# Mutations in a minibinder designed against a nucleotidyltransferase substrate binding protein

Target, a nucleotidyltransferase substrate binding protein from Gammaproteobacteria: MLYLNVEHLRRCMQTLDSSLTFYRKAEPDSIDQEVFRNAIIKSYELTQETAFKLLKKALKAYGHGGKKLESIPIKTFCAWLLIMT

Starting design, a 64-residue minibinder: MRWRRRWRSRRARRLERLEVQAQFFLGVAEAILSALVDGVPSEEELLAQFRRRAARARREFLSD

Folding the sequences together gives this model.
Amino acid sequence: MLYLNVEHLRRCMQTLDSSLTFYRKAEPDSIDQEVFRNAIIKSYELTQETAFKLLKKALKAYGHGGKKLESIPIKTFCAWLLIMT
Amino acid sequence: MRWRRRWRSRRARRLERLEVQAQFFLGVAEAILSALVDGVPSEEELLAQFRRRAARARREFLSD
Repeated sequence: MLYLNVEHLRRCMQTLDSSLTFYRKAEPDSIDQEVFRNAIIKSYELTQETAFKLLKKALKAYGHGGKKLESIPIKTFCAWLLIMT
Repeated sequence: MRWRRRWRSRRARRLERLEVQAQFFLGVAEAILSALVDGVPSEEELLAQFRRRAARARREFLSD
């Protein structure tokens, strides 16, 4: 049976959420604001990579667009998901 | 200081763009996590959930 370890994704999302929260609370142009801005950038990258890897695994395992998934690189998946922004 | 206010506004807008983008993606990641935990009913449903969240985030960004 397919087992997907979502705990790493949860941790990445928690880090991103906390970073956003603390960034919003930090004083403008403070050292703390800079630290949390960098944490947003890093946790955003990690969350994106982890989420798309897990989604690709799940779609392949369930047969949803298995051929499509194999022919669509992860970068194209990211672009497709961000097209609405 | 008008120039300081203007400079802070441009910097603030750029930082708000990063914040909005990260907040938007957090919503997308939440949708992905929910689908992984509850199961994915179809590719069409997953795309519909993503589009709804993207539209919500776009509205929130534009209403600033």

The site is almost entirely helical. It combines aliphatic target residues such as M13, L16, I40 and L55 with the aromatics Y23, Y44 and F77 and charged residues including D17, R24 and R37. All structures and binding effects here are computed predictions, and experiments could show something different.

Each variant is made from the working design, meaning the best design so far, and compared with it. Initially this is the starting design, which cannot be placed on the target with confidence.

(1) The L26->I variant's predicted binding to the target underperforms that of the working design. Neither has a reliable pose, so contacts cannot explain the difference. Isoleucine keeps the size and hydrophobicity of this helix 1 residue but branches next to the backbone, which may suit the helix or its packing less well.

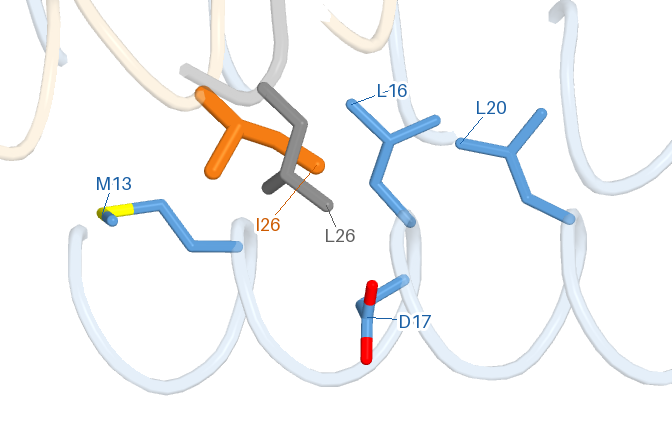
L26->I with target M13, L16, D17 and L20, showing the old side chain in gray, the new one in orange and target residues in blue. Dashes in these pictures mark polar contacts in a single prediction; only those that persist from model to model count as bonds in the text.

(2) Predicted affinity for the variant combining A22->G, F25->L and V37->G goes down, and its placement remains uncertain. All three mutations remove nonpolar material from helix 1, and the glycines also make the backbone more flexible. Either effect could matter, and no single mutation can be blamed.

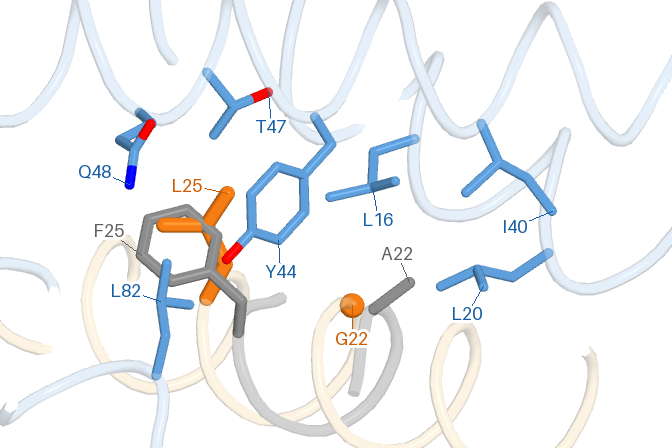
F25->L and A22->G, with target residues including L16, L20, Y44 and Q48.

(3) With L47->F included, the binder is expected to track the working design closely. This variant does adopt a defined pose, in which the new phenylalanine on helix 2 rests against target F77. Two aromatic rings are chemically compatible partners, but their contact brings no clear advantage, and L47 is retained.

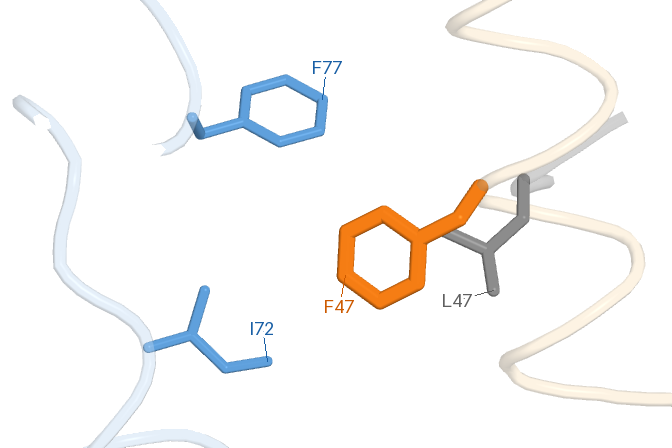
L47->F with target I72 and F77, the old binder superimposed on the new pose.

(4) The E19->I variant's modelled binding parallels that of the working design. A negative charge on helix 1 gives way to a branched hydrocarbon, and the binder still has no settled position. The glutamate appears dispensable in this background, although isoleucine offers no evident benefit and is not adopted.

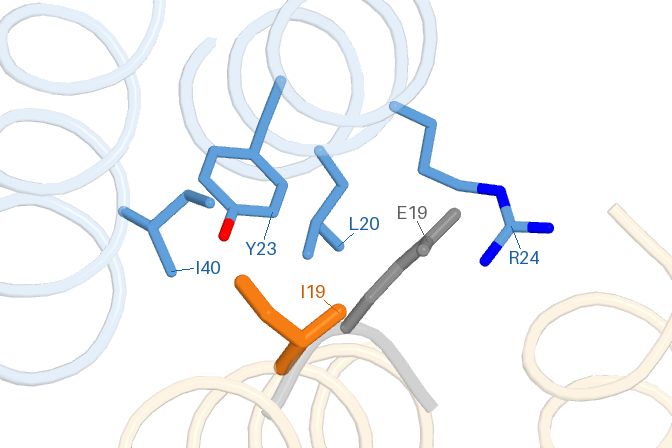
E19->I with target L20, Y23, R24 and I40.

(5) Predicted affinity for the A29->H variant falls. No dependable contacts are available for either residue. Alanine is small and strongly favors a helix, whereas histidine brings a polar ring, so one possible reading is that this helix 1 position has little room for bulk.

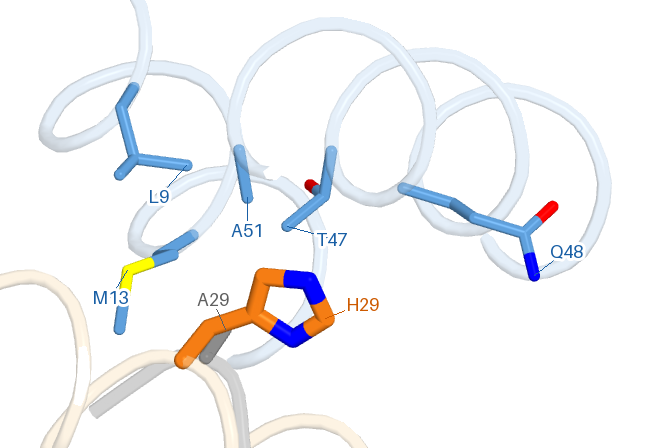
A29->H with target L9, M13, T47, Q48 and A51.

(6) When Q21->V, E30->Y and R58->F are included together, the binder is expected to underperform the working design. Polar or charged residues become more hydrophobic at two positions in helix 1 and one in helix 2, yet no trustworthy pose emerges. Their separate effects are unknown, but adding nonpolar surface is evidently not sufficient.

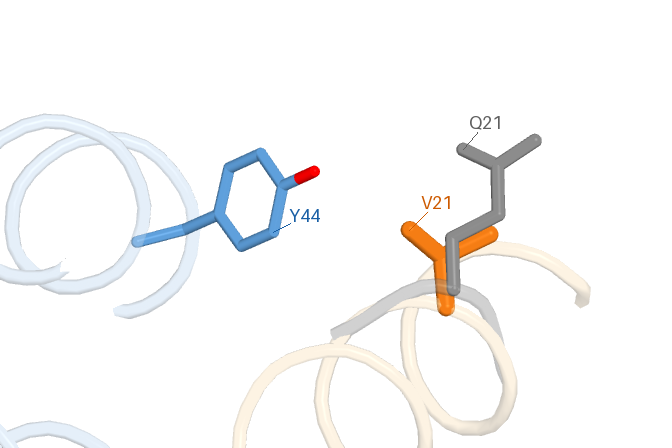
Q21->V with target Y44.

(7) The A22->D variant's computed binding falls short of the working design's. With both poses uncertain, any explanation rests on general chemistry. Aspartate forms helices less readily than alanine and holds a charge close to the backbone of helix 1, which would be costly if the position needs to be buried.

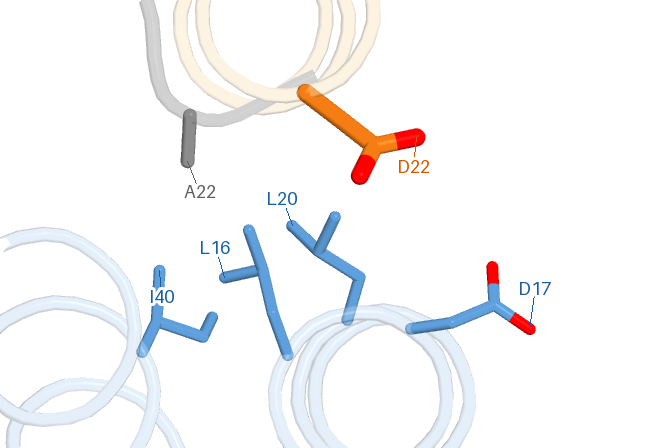
A22->D with target L16, D17, L20 and I40.

(8) Predicted affinity for the A54->L variant stays about the same. Both residues suit a helix, and the larger leucine seems tolerated on helix 2, but it does not establish a defined binding mode. The working design keeps A54.

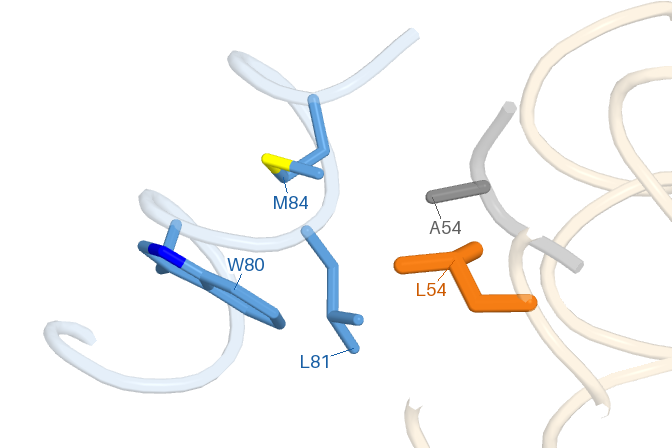
A54->L with target W80, L81 and M84.

(9) With E19->Y in place, the binder is predicted to bind more weakly than the working design. There are no reliable contacts to compare. Since isoleucine removes the same charge without a penalty, the size or shape of the tyrosine ring is a likelier cause than loss of the glutamate.

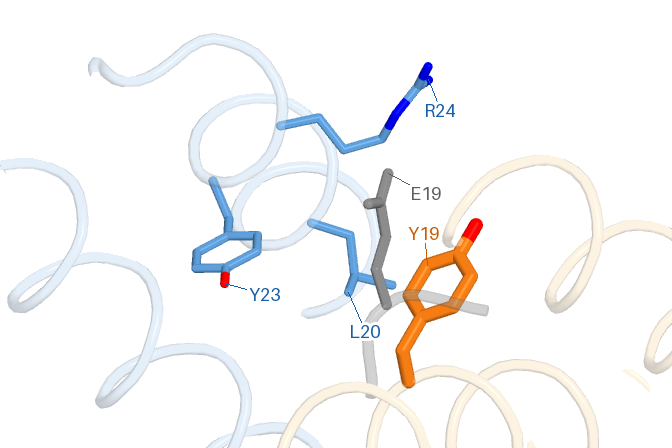
E19->Y with target L20, Y23 and R24.

(10) The F24->L variant's predicted binding roughly matches that of the working design, and its pose is likewise unresolved. Leucine preserves the hydrophobic character of this helix 1 position while giving up the ring, suggesting that aromaticity contributes little here. The mutation is not carried forward.

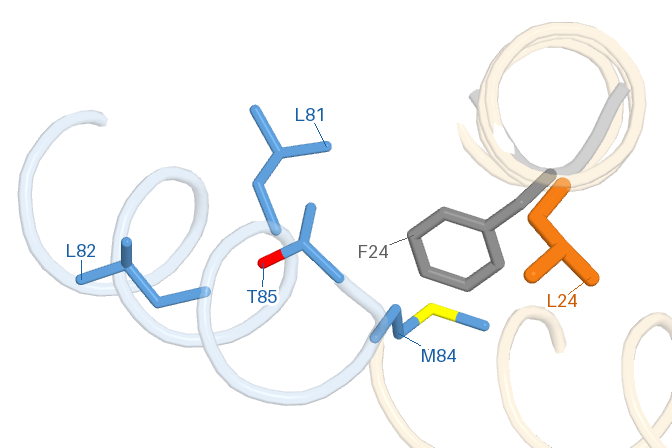
F24->L with target L81, L82, M84 and T85.

(11) Computed affinity for the variant carrying R8->Q, F24->Y and F25->Y goes down. Helix 1 loses a positive charge and gains a hydroxyl on each of two adjacent rings. Burying a hydroxyl without a hydrogen-bond partner is unfavorable, but with no secure pose and three simultaneous mutations, that is only one possible cause.

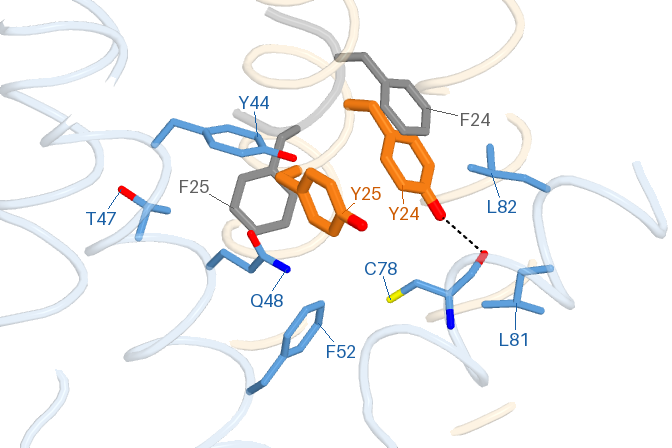
F25->Y and F24->Y, with target residues including Y44, Q48, C78 and L82.

(12) As long as I32->H is included, the binder is expected to trail the working design. Neither design can be positioned well enough to assign contacts. Histidine replaces a purely nonpolar side chain late in helix 1, and the decline may reflect a need for hydrophobic packing there, within the binder or against the target.

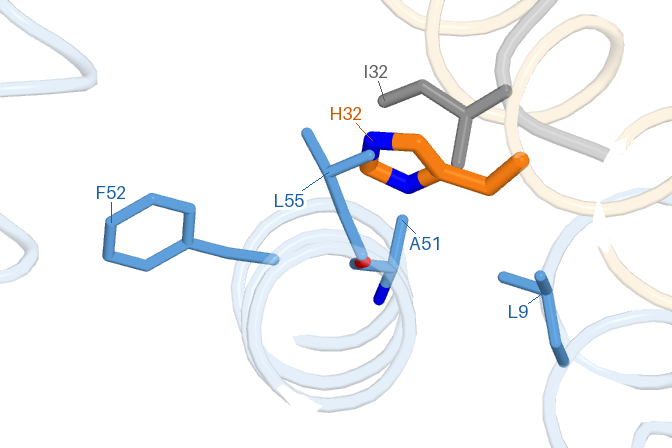
I32->H with target L9, A51, F52 and L55.

(13) The variant with Q23->W, F25->Q and A29->W underperforms the working design in predicted binding. Helix 1 gains two bulky indoles and loses a phenyl ring, and its placement stays ambiguous. The result agrees with the earlier losses involving binder F25 and A29, although it isolates neither position.

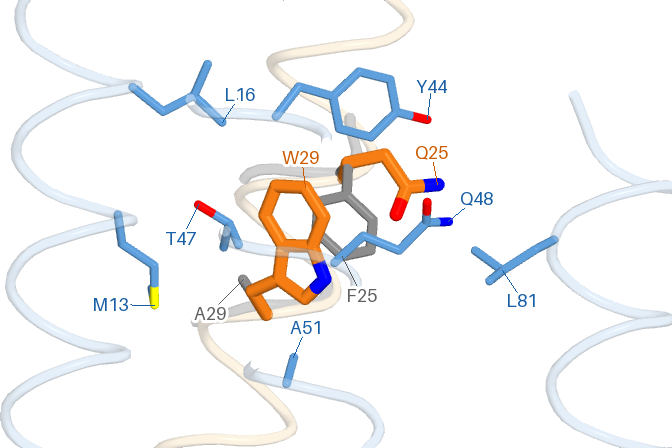
A29->W and F25->Q, with target residues including M13, Y44, T47 and Q48.

(14) Predicted affinity for the L15->H variant is essentially unchanged. Unlike the working design, it has a defined pose, with the histidine on helix 1 lying against target Y23 and R37 and hydrogen bonding to R37. An imidazole can accept a hydrogen bond where leucine cannot, but no net gain follows, and L15 stays.

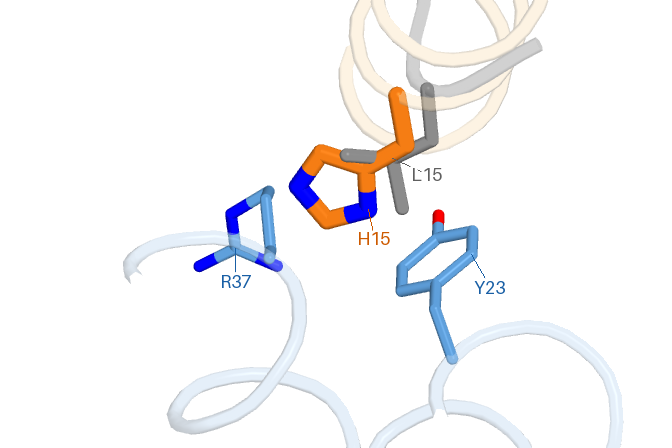
L15->H with target Y23 and R37.

(15) With S34->E included, the binder is predicted to outbind the working design by a wide margin. The complex is now well defined, yet E34, late in helix 1, makes no persistent contact with the target, so direct contacts do not explain the gain. Glutamate favors helices more than serine does and may stabilize this segment, or it may act through the binder's overall charge. This variant becomes the working design.

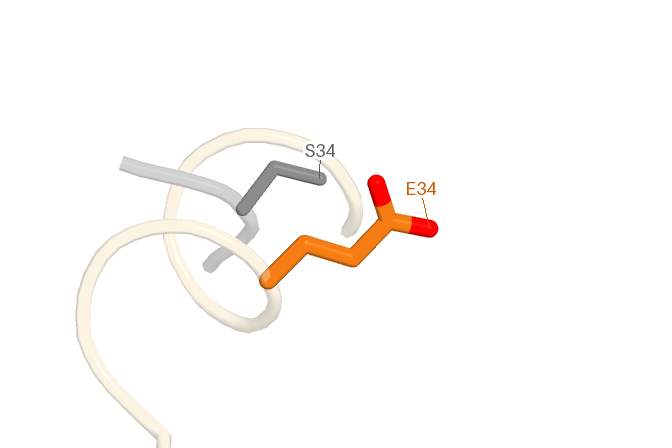
S34->E, with no target residue near enough to be drawn.

(16) The E43->P variant's predicted binding falls far below that of the working design. Binder E43, near the start of helix 2, rests against target Y62, whereas the proline variant loses the defined pose altogether. Proline removes the long side chain and restricts the backbone, so it may both forfeit that contact and alter how helix 2 is presented.

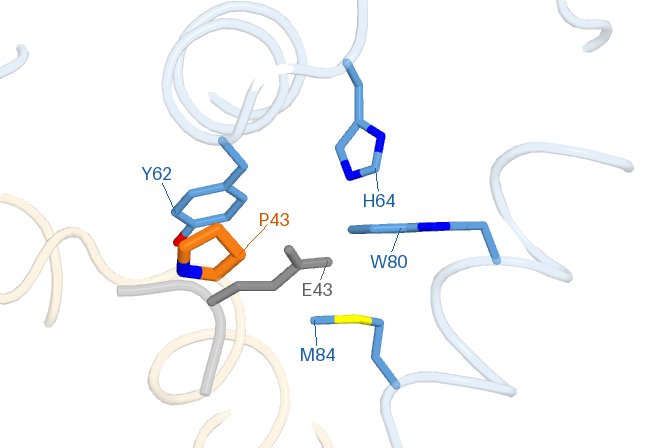
E43->P superimposed on the earlier design's pose, with target Y62, H64, W80 and M84.

(17) Predicted affinity for the A22->Q variant drops sharply. In the working design, the methyl group of binder A22 sits against target L20 and Y44; with glutamine, the binder can no longer be placed reliably. A longer, polar side chain probably fits poorly against this nonpolar surface. A preference for a small, nonpolar, helix-forming residue would also fit the earlier aspartate and glycine-containing variants.

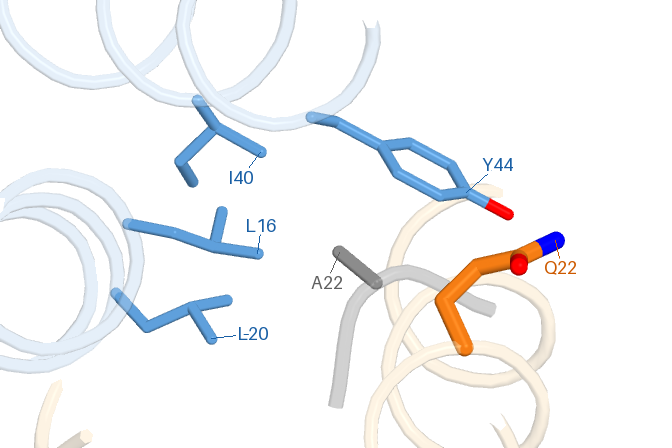
A22->Q superimposed on the earlier design's pose, with target L16, L20, I40 and Y44.

(18) With L18->F, E19->L and F24->E together in helix 1, the binder is expected to outbind the working design by a large margin. Binder F18 meets the same target residues as the leucine it replaces, I40, I41 and Y44, and its broader ring may cover them more fully. Binder L19 keeps the contact with target Y23 but gives up the glutamate's packing and salt bridge with target R24. Binder F24 has no consistent partner on the target, whereas E24 touches target L82, presumably through the nonpolar part of its side chain.

The pose also shifts. Binder I32 gains contact with target A51, binder L46 reaches target L55, and binder F61 forms a backbone hydrogen bond with target R24. Meanwhile, binder Q21 leaves target Y44, binder V37 leaves target V6, and binder Q23 loses its hydrogen bond to target R24. The improvement cannot be assigned to any one mutation, and all three are carried forward.

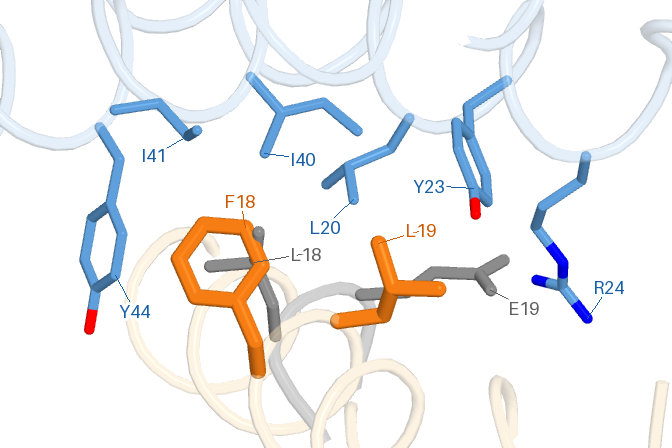
L18->F and E19->L, with target L20, Y23, R24, I40, I41 and Y44.

The best design overall carries L18->F, E19->L, F24->E and S34->E: MRWRRRWRSRRARRLERFLVQAQEFLGVAEAILEALVDGVPSEEELLAQFRRRAARARREFLSD

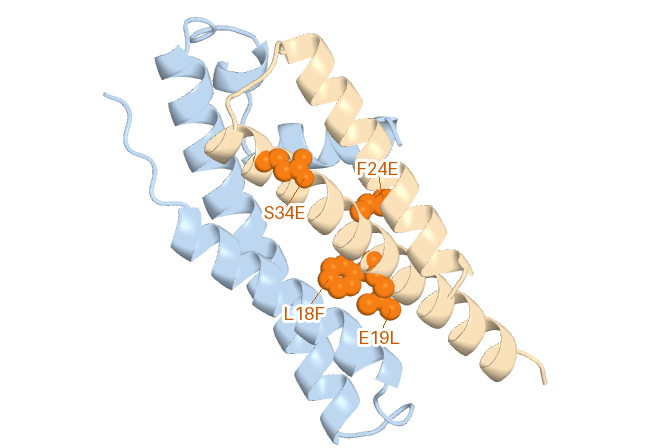
The final complex, with the target in pale blue, the binder in pale orange and side chains that differ from the start as orange spheres.

This design has a confidently modelled interface and is predicted to bind far better than the starting design. The predictions favor a long, largely hydrophobic face on helix 1, with large and small side chains in specific places. Aromatic F18 covers target I40, I41 and Y44, while aromatic F25 meets target Y44, T47, Q48 and C78. Aliphatic residues extend this face: L19 on target Y23, L26 on target M13, L16 and D17, I32 on target A51 and L55, L33 on target L9, R10 and M13, and L36 on target V6 and L54. Among the residues tried, alanine is favored at binder position 22, against target Y44, and at position 29, against target M13. Glutamate is favored over serine at position 34 despite having no lasting target contact.

Helix 2 supplies a second nonpolar surface, with L46 on target L55 and F50 on target L55, F77 and L81. Binder E43 lies against target L69, and at the far end binder F61 and D64 engage target R24, the latter through a salt bridge. Many of these positions, like L33 and L36, are never varied, so their roles rest on the modelled structure alone.

The predictions disfavor larger or polar residues at binder positions 22 and 29, isoleucine at 26, histidine at 32, tyrosine at 19 and proline at 43. Every variant that replaces binder F25 also fares worse, though always alongside other mutations. The large predicted losses come from glutamine at 22 and proline at 43, and the other cautions are less certain because they arise from designs without a defined pose.